# Changes to a minibinder against a TusE/DsrC/DsvC family sulfur relay protein

The target is a TusE/DsrC/DsvC family sulfur relay protein from Gammaproteobacteria.

Target sequence: MSDSGDFIEQYDRPAVSDPSDPFAGLDPWDEEKARQLAAEEGIELTDDHWQILRALRAHYAEREGKLQAVETLRFMEEQVRSHQLKDLYKLFPNGPVRQATKIAGIPTPHEAVDPHFGSVM

Starting binder sequence: SKKREKKMKEEMKKVKKRIDKIGFKIEPDEIVVIAQKLAKKMGKLSFSDLSLEELLKGFLEFVKEVRNN

Predicted structure:
């Protein structure tokens, strides 16, 4: 007994925001907002930053808003021109995943970290 | 094994504590990724095969590389 599967994905409802849109619950975002958030982090955005920020927002949408911290860091490393983690940290020196997702106006992923790593205090 | 996981967890806490003291902000998941890269660089199969001294040296070198431009 196989199902058609197509109707499991719900039809759009006109009265509510699209629940499949991972940006629907987020604040408006544009270049000015990104620069403002970057300034709070002490970062002046360069073309290298913008390449990563745009890629990160596209990745967030691709993941349907379900980012994981380790995979996001590895994704971001691939987006830096050198493909070297150190250069990613040069762009975002106080935590690339935290800083870049903040500046990109998307939720920072907090994996359900292994309690043994995160609970030690 | 569970003993190996416990040792690794304790070592990562010591690494984070040391890195915090030099003012480099790093999240626990980022420590894992960096440790994996350090192990690969040293020809190890897993970062759990690195001693605490190797981990600390590798992380401090990583921080220096980041800060030296």
């Amino acid at each position: 007994m196989s199902d058609s599967g197509d109707f499991i994905e719900q039809y759009d409802r006109p009265a509510v925001s699209d629940p499949s849109d991972p940006f629907a619950g987020l604040d408006p975002w544009d270049e000015e907002k990104a620069r403002q958030l970057a300034a709070e982090e002490g970062i002046e955005l360069t073309d290298d930053h913008w390449q990563i920020l745009r890629a990160l927002r596209a990745h967030y949408a691709e993941r349907e808003g379900k980012l994981q911290a380790v995979e996001t860091l590895r994704f971001m490393e691939e987006q830096v021109r050198s493909h070297q983690l150190k250069d990613l940290y040069k762009l975002f020196p106080n935590g690339p995943v935290r800083q870049a997702t903040k500046i990109a106006g998307i939720p920072t992923p907090h994996e359900a970290v292994d309690p043994h790593f995160g609970s030690v205090m | 094994s569970k003993k190996r996981e416990k040792k690794m967890k304790e070592e990562m806490k010591k690494v984070k504590k040391r890195i915090d003291k030099i003012g480099f902000k790093i999240e626990p998941d980022e420590i894992v990724v960096i440790a994996q890269k350090l192990a690969k660089k040293m020809g190890k199969l897993s970062f759990s095969d690195l001693s605490l001294e190797e981990l600390l040296k590798g992380f401090l070198e990583f921080v220096k590389e980041v800060r030296n431009n």

Every structure and outcome here is a computed prediction, and none comes from a binding measurement.

## K9E + M12I

Which direction does predicted binding move with K9E + M12I? Nowhere; it stays about flat.

In the starting design, our first baseline, K9 and M12 of the binder's first helix lie against target F117. The changes reverse a charge and replace a flexible side chain with a branched one. The variant cannot be placed reliably on the target, so contacts do not explain the tie. The baseline stays.

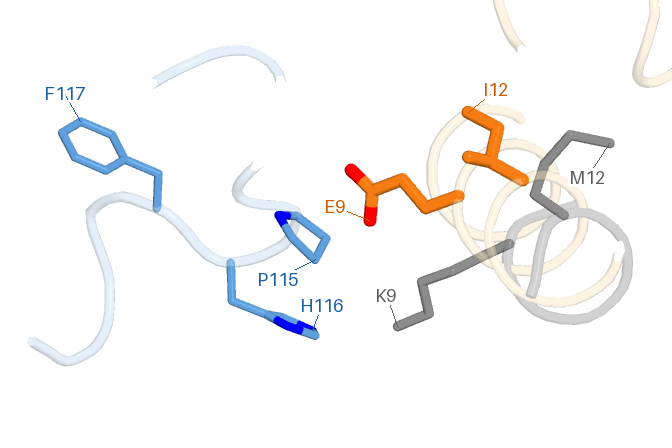
K9E + M12I near target P115, H116 and F117, with old side chains in gray, new ones in orange and target residues in blue. In every panel, a dashed line is a polar contact in that particular model; the description keeps to bonds found in a majority of the models.

## K37F + N69Y

Is K37F + N69Y likely to strengthen binding? No, it probably weakens it.

Binder K37, in the second helix, forms a salt bridge with target E77 and rests against target L85. The binder's terminal N69 only grazes target K90. The variant's position is uncertain, but phenylalanine cannot form that salt bridge, which may contribute to the loss. Neither change is kept.

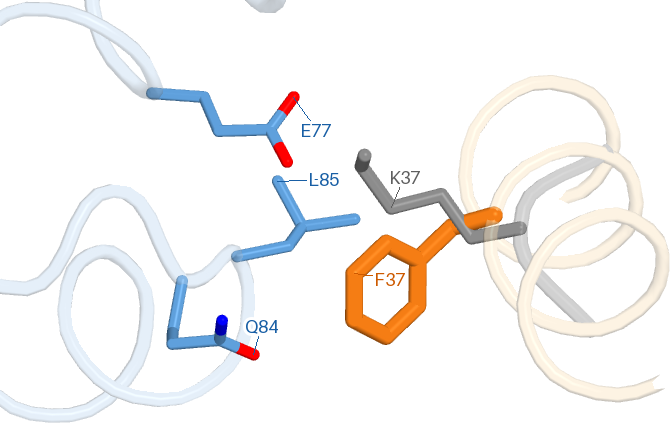
K37F with target E77, Q84 and L85.

## E30K + F62Y

Judge the E30K + F62Y variant: does predicted binding drop? Yes, it drops.

Binder E30, in the second helix, lies against target L73 and Y89 and hydrogen-bonds to the tyrosine. Binder F62, in the third helix, nestles against target L85, K86 and Y89. With no dependable model of the variant's complex, either the reversed charge or the added hydroxyl could be responsible. The baseline stands.

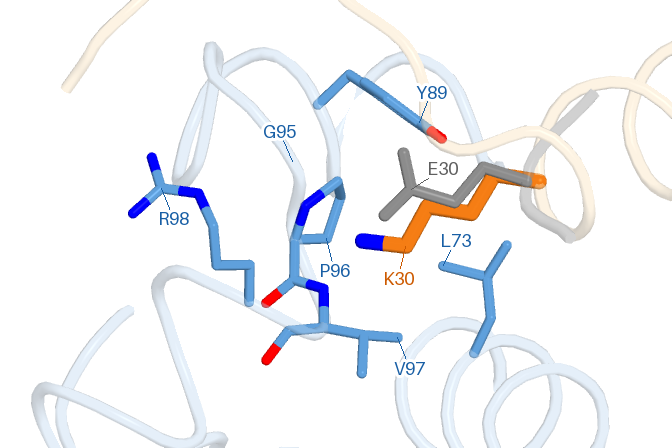
E30K laid onto the earlier design's pose, with target L73, Y89, G95, P96, V97 and R98.

## E65L + N69Q

Would E65L + N69Q disrupt binding? No, predicted binding looks about the same.

Binder position 65, in the third helix, only skims target K86 and K90, whether it is glutamate or leucine. Q69 gives up the faint contact N69 has with target K90. Elsewhere, binder D29 is no longer near the like charge of target E111, and binder K37 stops lying snugly against target E77. These differences may be minor or may cancel. The variant is not adopted.

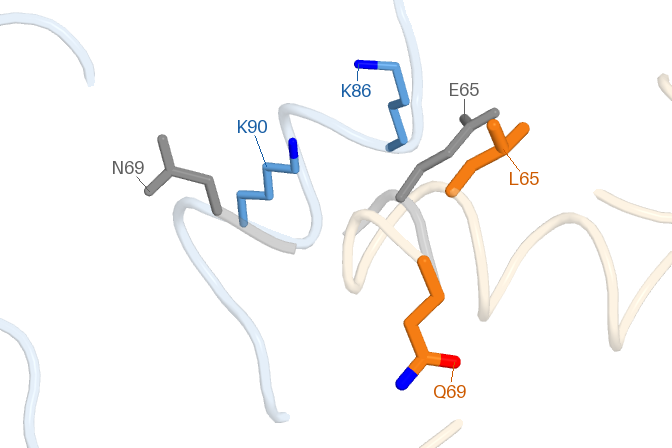
E65L + N69Q beside target K86 and K90.

## E27K + F62M

What is the best estimate for E27K + F62M: does it strengthen, weaken or preserve binding? It weakens it, by this estimate.

Binder E27, in the loop before the second helix, has no lasting target contact. Binder F62 loses the flat ring that meets target L85, K86 and Y89. That makes F62M the more obvious suspect, but the variant's placement is unresolved and the charge reversal may matter too. Both are dropped.

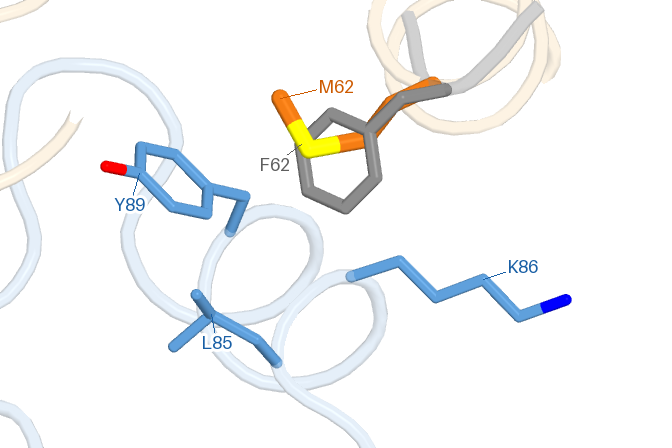
F62M with target L85, K86 and Y89.

## K13R + E65W

Which way does predicted binding move with K13R + E65W? Downward.

Both positions are peripheral: binder K13, in the first helix, brushes target H116, and binder E65 brushes target K86 and K90. Tryptophan adds bulk and removes a negative charge near those lysines, though leucine removed that charge too without a net penalty. No trustworthy arrangement emerges, so the cause remains open and the baseline stays.

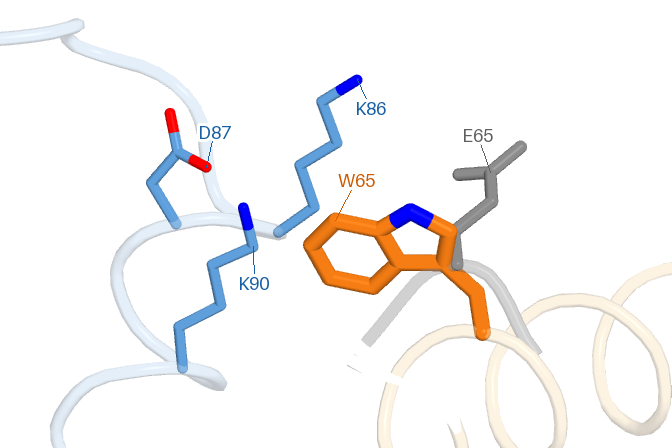
E65W near target K86, D87 and K90.

## F24W + I26E

Is F24W + I26E likely to strengthen binding? No, weaker binding is expected.

In the loop after the binder's first helix, F24 rests on target Y89 and I26 just reaches it. A larger ring might crowd the tyrosine, and a charge might sit poorly where a hydrophobic side chain was. Both ideas are tentative, since the variant has no well-defined position on the target. It is set aside.

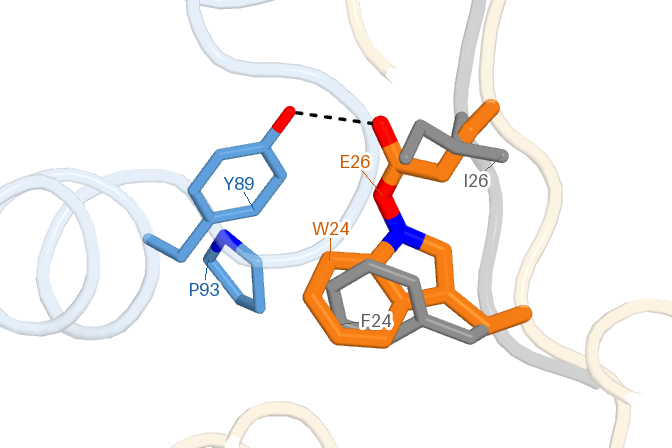
F24W + I26E with target Y89 and P93.

## D29E + N69Q

Judge the D29E + N69Q variant: does predicted binding drop? No, it climbs sharply.

Binder D29, early in the second helix, touches target A69 and V70, with its charge close to that of target E111. E29, longer by a methylene, keeps the first two contacts, reaches target L73 and V97, and no longer sits close to E111. The binder shifts, bringing its V32 against target V70, while its K37 lies less closely along target E77.

Q69 only grazes target K90, and N69Q brought no gain alongside E65L. Better coverage of the hydrophobic patch by E29 is therefore the likelier explanation, although D29E is not tested alone. This variant becomes the baseline.

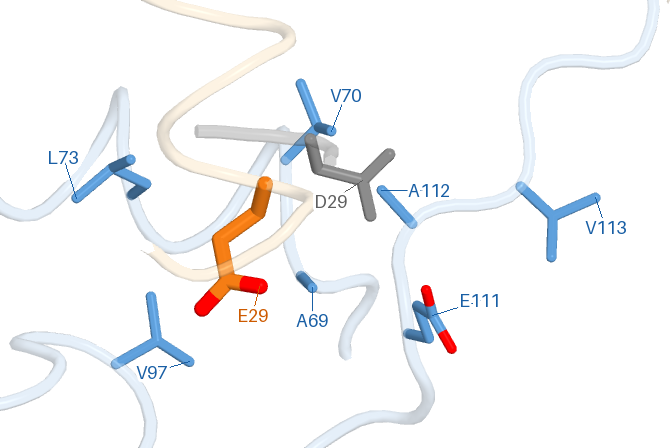
D29E with target A69, V70, L73, V97, E111, A112 and V113.

## E30Q + L45V

Would E30Q + L45V disrupt binding? Yes, predicted binding is badly disrupted.

Binder Q30 still lies against target L73 and Y89, but loses the hydrogen bond to Y89 along with the negative charge. A carboxylate generally accepts a bond from a tyrosine hydroxyl more strongly than an amide does. Binder loop position 45 makes no persistent target contact either way, though it could affect the fold. Neither change is carried forward.

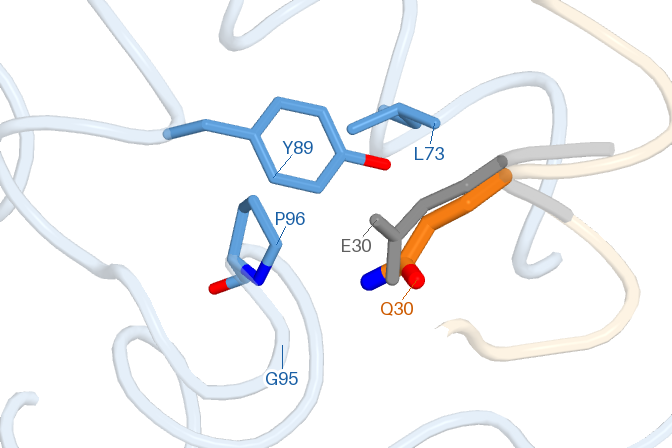
E30Q with target L73, Y89, G95 and P96.

## E30N + F47I

Does E30N + F47I strengthen, weaken or preserve binding? It weakens it greatly, by this estimate.

Binder N30 retains the contacts with target L73 and Y89, including the hydrogen bond, so that bond alone does not secure the outcome. The binder moves: its E27 meets target G95 and its M12 leaves target F117. Glutamate's charge and reach may both matter at position 30. Binder loop position 47 has no regular target contact before or after, but an indirect effect is possible. The baseline holds.

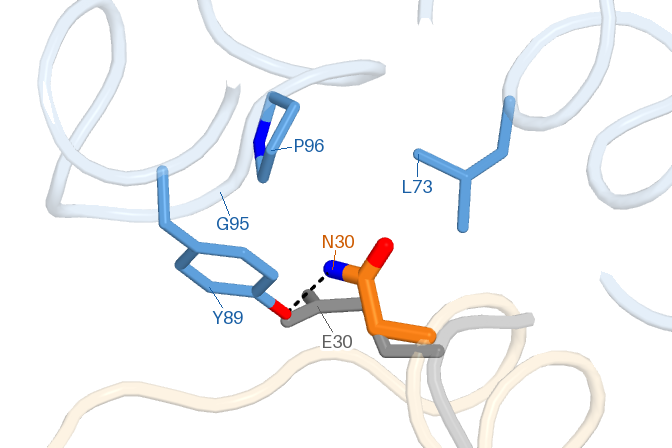
E30N with target L73, Y89, G95 and P96.

## V32I + S46D

Which direction does predicted binding move with V32I + S46D? Steeply downward.

Binder V32 sits against target V70, yet the larger I32 hardly reaches it, and binder loop position 46 stays free of stable contacts. In the shifted complex, binder E29 loses target L73 and V97, and binder M12 loses target F117. Binder K25 now meets target N94 and binder N68 hydrogen-bonds to target K90, apparently without compensating. The extra bulk may displace the second helix, though S46D could contribute. Both are discarded.

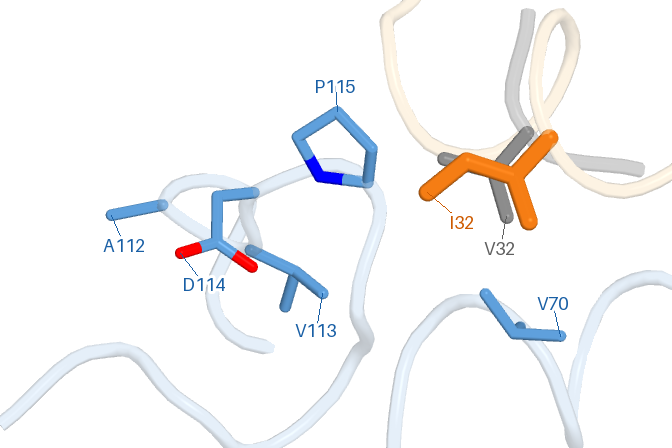
V32I with target V70, A112, V113, D114 and P115.

## E30M + K37H

Is E30M + K37H likely to strengthen binding? No, it probably weakens it severely.

Binder M30 turns to target A69, L73 and V97, abandoning Y89 and its hydrogen bond. Binder H37 touches target L85 but forms no salt bridge with E77. As the binder resettles, its V33, I34 and V66 gain contact with target V70, Y89 and K90, respectively. Meanwhile its E29 loses target L73 and V97, and its V32 loses target V70. The new packing seems a poor trade for the polar anchors, so the baseline remains.

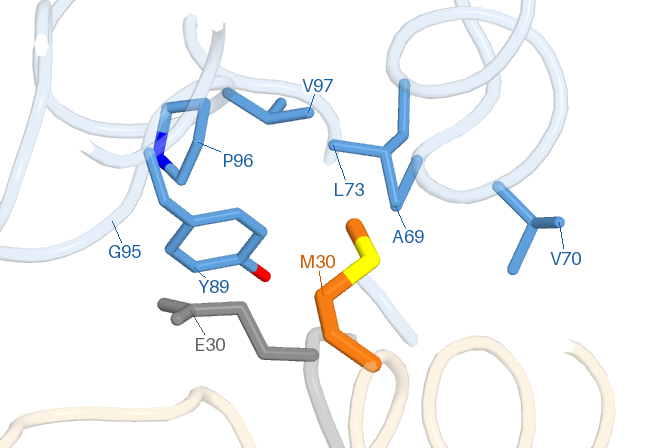
E30M with target A69, V70, L73, Y89, G95, P96 and V97.

## E5R + F47Y

Judge the E5R + F47Y variant: does predicted binding drop? Yes, it drops a long way.

Binder E5, in the first helix, skims target P115 and F117, and R5 skims only F117. Binder position 47 has no sustained contact with either ring. These local differences explain little, but the binder shifts much as it does with V32I + S46D. Its K25 meets target N94, its N68 bonds to target K90, and its E29 loses target L73 and V97, again suggesting that this patch matters. The changes are not kept.

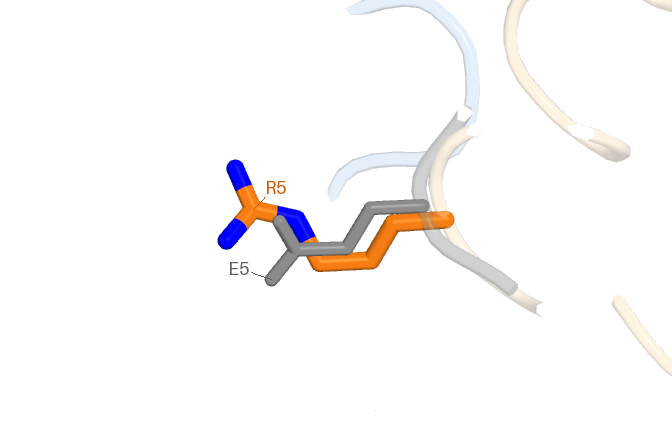
E5R with the old binder laid onto the new pose, where no target residue is close enough to be drawn.

## Q36M + Q69N

Would Q36M + Q69N disrupt binding? No, it is predicted to enhance binding.

Binder Q36, in the second helix, hydrogen-bonds to target R74 and touches target V120, whereas M36 merely grazes R74. At the terminus, the restored N69 hydrogen-bonds to target D87 and to K86, including its backbone, and lies against K90. Binder F47 also settles onto target F117.

These gains seem to outweigh the lost bond. The starting design also has N69 without those hydrogen bonds, so they appear to depend on the rest of the binder. Both changes enter the baseline.

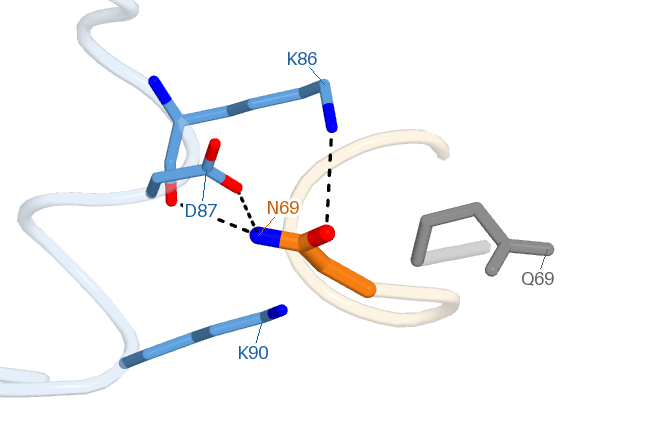
Q69N with target K86, D87 and K90.

## E29F + F62E

By the best estimate, does E29F + F62E strengthen, weaken or preserve binding? It weakens it drastically.

The variant puts a nonpolar ring where binder E29 meets target A69, V70, L73 and V97. It also puts a charge where binder F62 covers target L85, K86 and Y89. No reliable complex is predicted. Losing F62 again is a plausible cause, so this says little about rings at position 29. The baseline is unchanged.

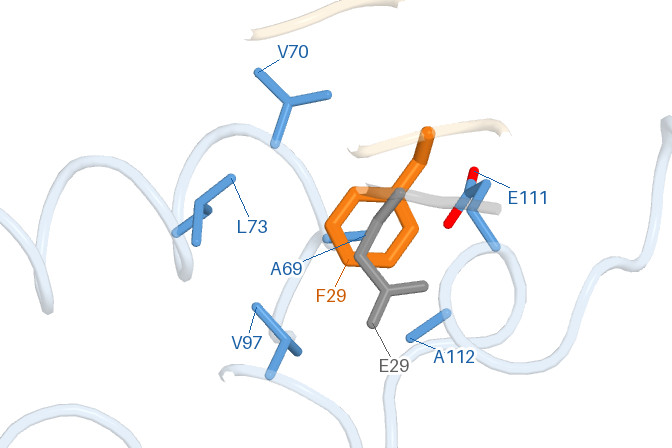
E29F with target A69, V70, L73, V97, E111 and A112.

## E29H + F59L

Which direction does predicted binding move with E29H + F59L? Upward.

Binder H29 keeps the contacts with target A69, V70, L73 and V97. It also lies against target E111 and hydrogen-bonds to it through both side chain and backbone. Histidine seems suited to this boundary, offering a ring to the hydrophobic patch and a donor to the acid.

Binder V33 gains contact with target V70. On the other hand, binder E27 comes near the like charge of target E111, and binder N69 loses its bond to the backbone of target K86. Position 59, in the binder's third helix, has no consistent target contact, though F59L may act through the fold. The pair joins the baseline.

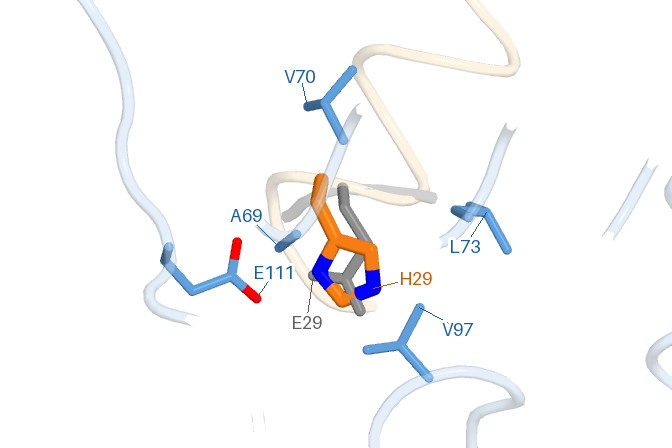
E29H with target A69, V70, L73, V97 and E111.

## E27N + P28G

Is E27N + P28G likely to strengthen binding? No, it probably weakens it a great deal.

Binder N27 removes the like charge near target E111 and touches target P115. But binder P28, at the start of the second helix, rests on E111, and G28 does not. The binder shifts, and its H29 picks up target A112 while losing V97 and the hydrogen bonds to E111. Flexible glycine may undo the geometry that proline sets for H29. The baseline stays.

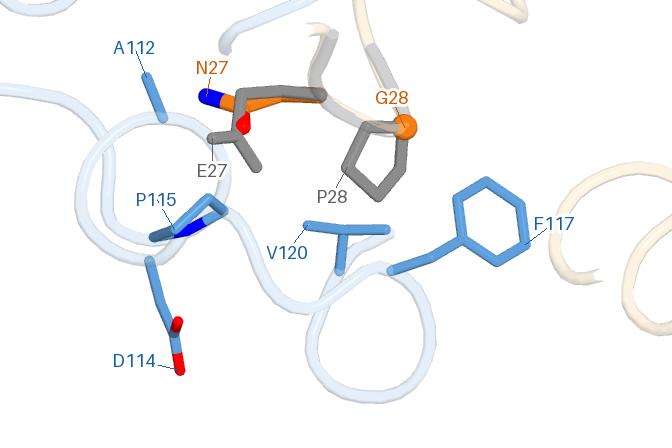
E27N + P28G with the old binder laid onto the new pose, showing target A112, D114, P115, F117 and V120.

## The resulting design and what the target wants

The best design overall is the E29H + F59L variant, which carries D29H + Q36M + F59L relative to the start. It is predicted to bind far better than the starting design, with a confidently modelled interface.

Final binder sequence: SKKREKKMKEEMKKVKKRIDKIGFKIEPHEIVVIAMKLAKKMGKLSFSDLSLEELLKGLLEFVKEVRNN

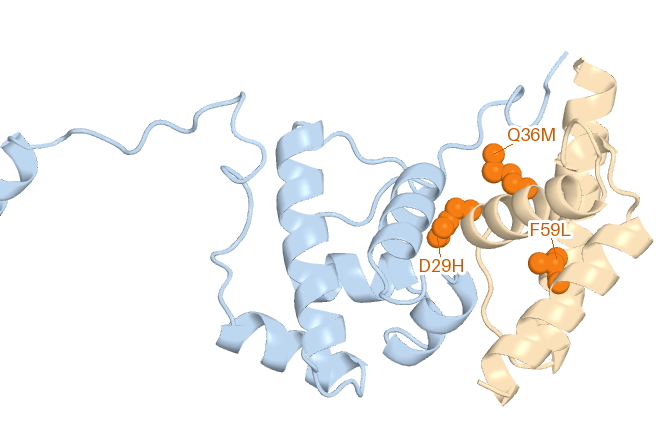
The whole final complex, with the target in pale blue, the binder in pale orange and side chains that differ from the start as orange spheres.

Because the changes come in pairs, single-position preferences are inferences. The predictions favor a binder whose second helix carries much of the interface. Position 29 should cover target A69, V70, L73 and V97, ideally while donating a hydrogen bond to target E111, as histidine does beside binder P28. Compact valines at binder positions 32 and 33 suit target V70. Glutamate at binder position 30 pairs with target Y89, and lysine at 37 with target E77.

The models also favor hydrophobic cover of target L85, K86 and Y89 by binder F62, helped by V66 and F24. Binder F47 lies over target F117 and G118, and binder N69 supplies a short amide for target D87.

The predictions argue against replacing binder E30, K37 or F62, since every variant that does so fares worse. They also discourage glycine at position 28, extra bulk at 32, and changes, even distant ones, that draw position 29 away from target L73 and V97.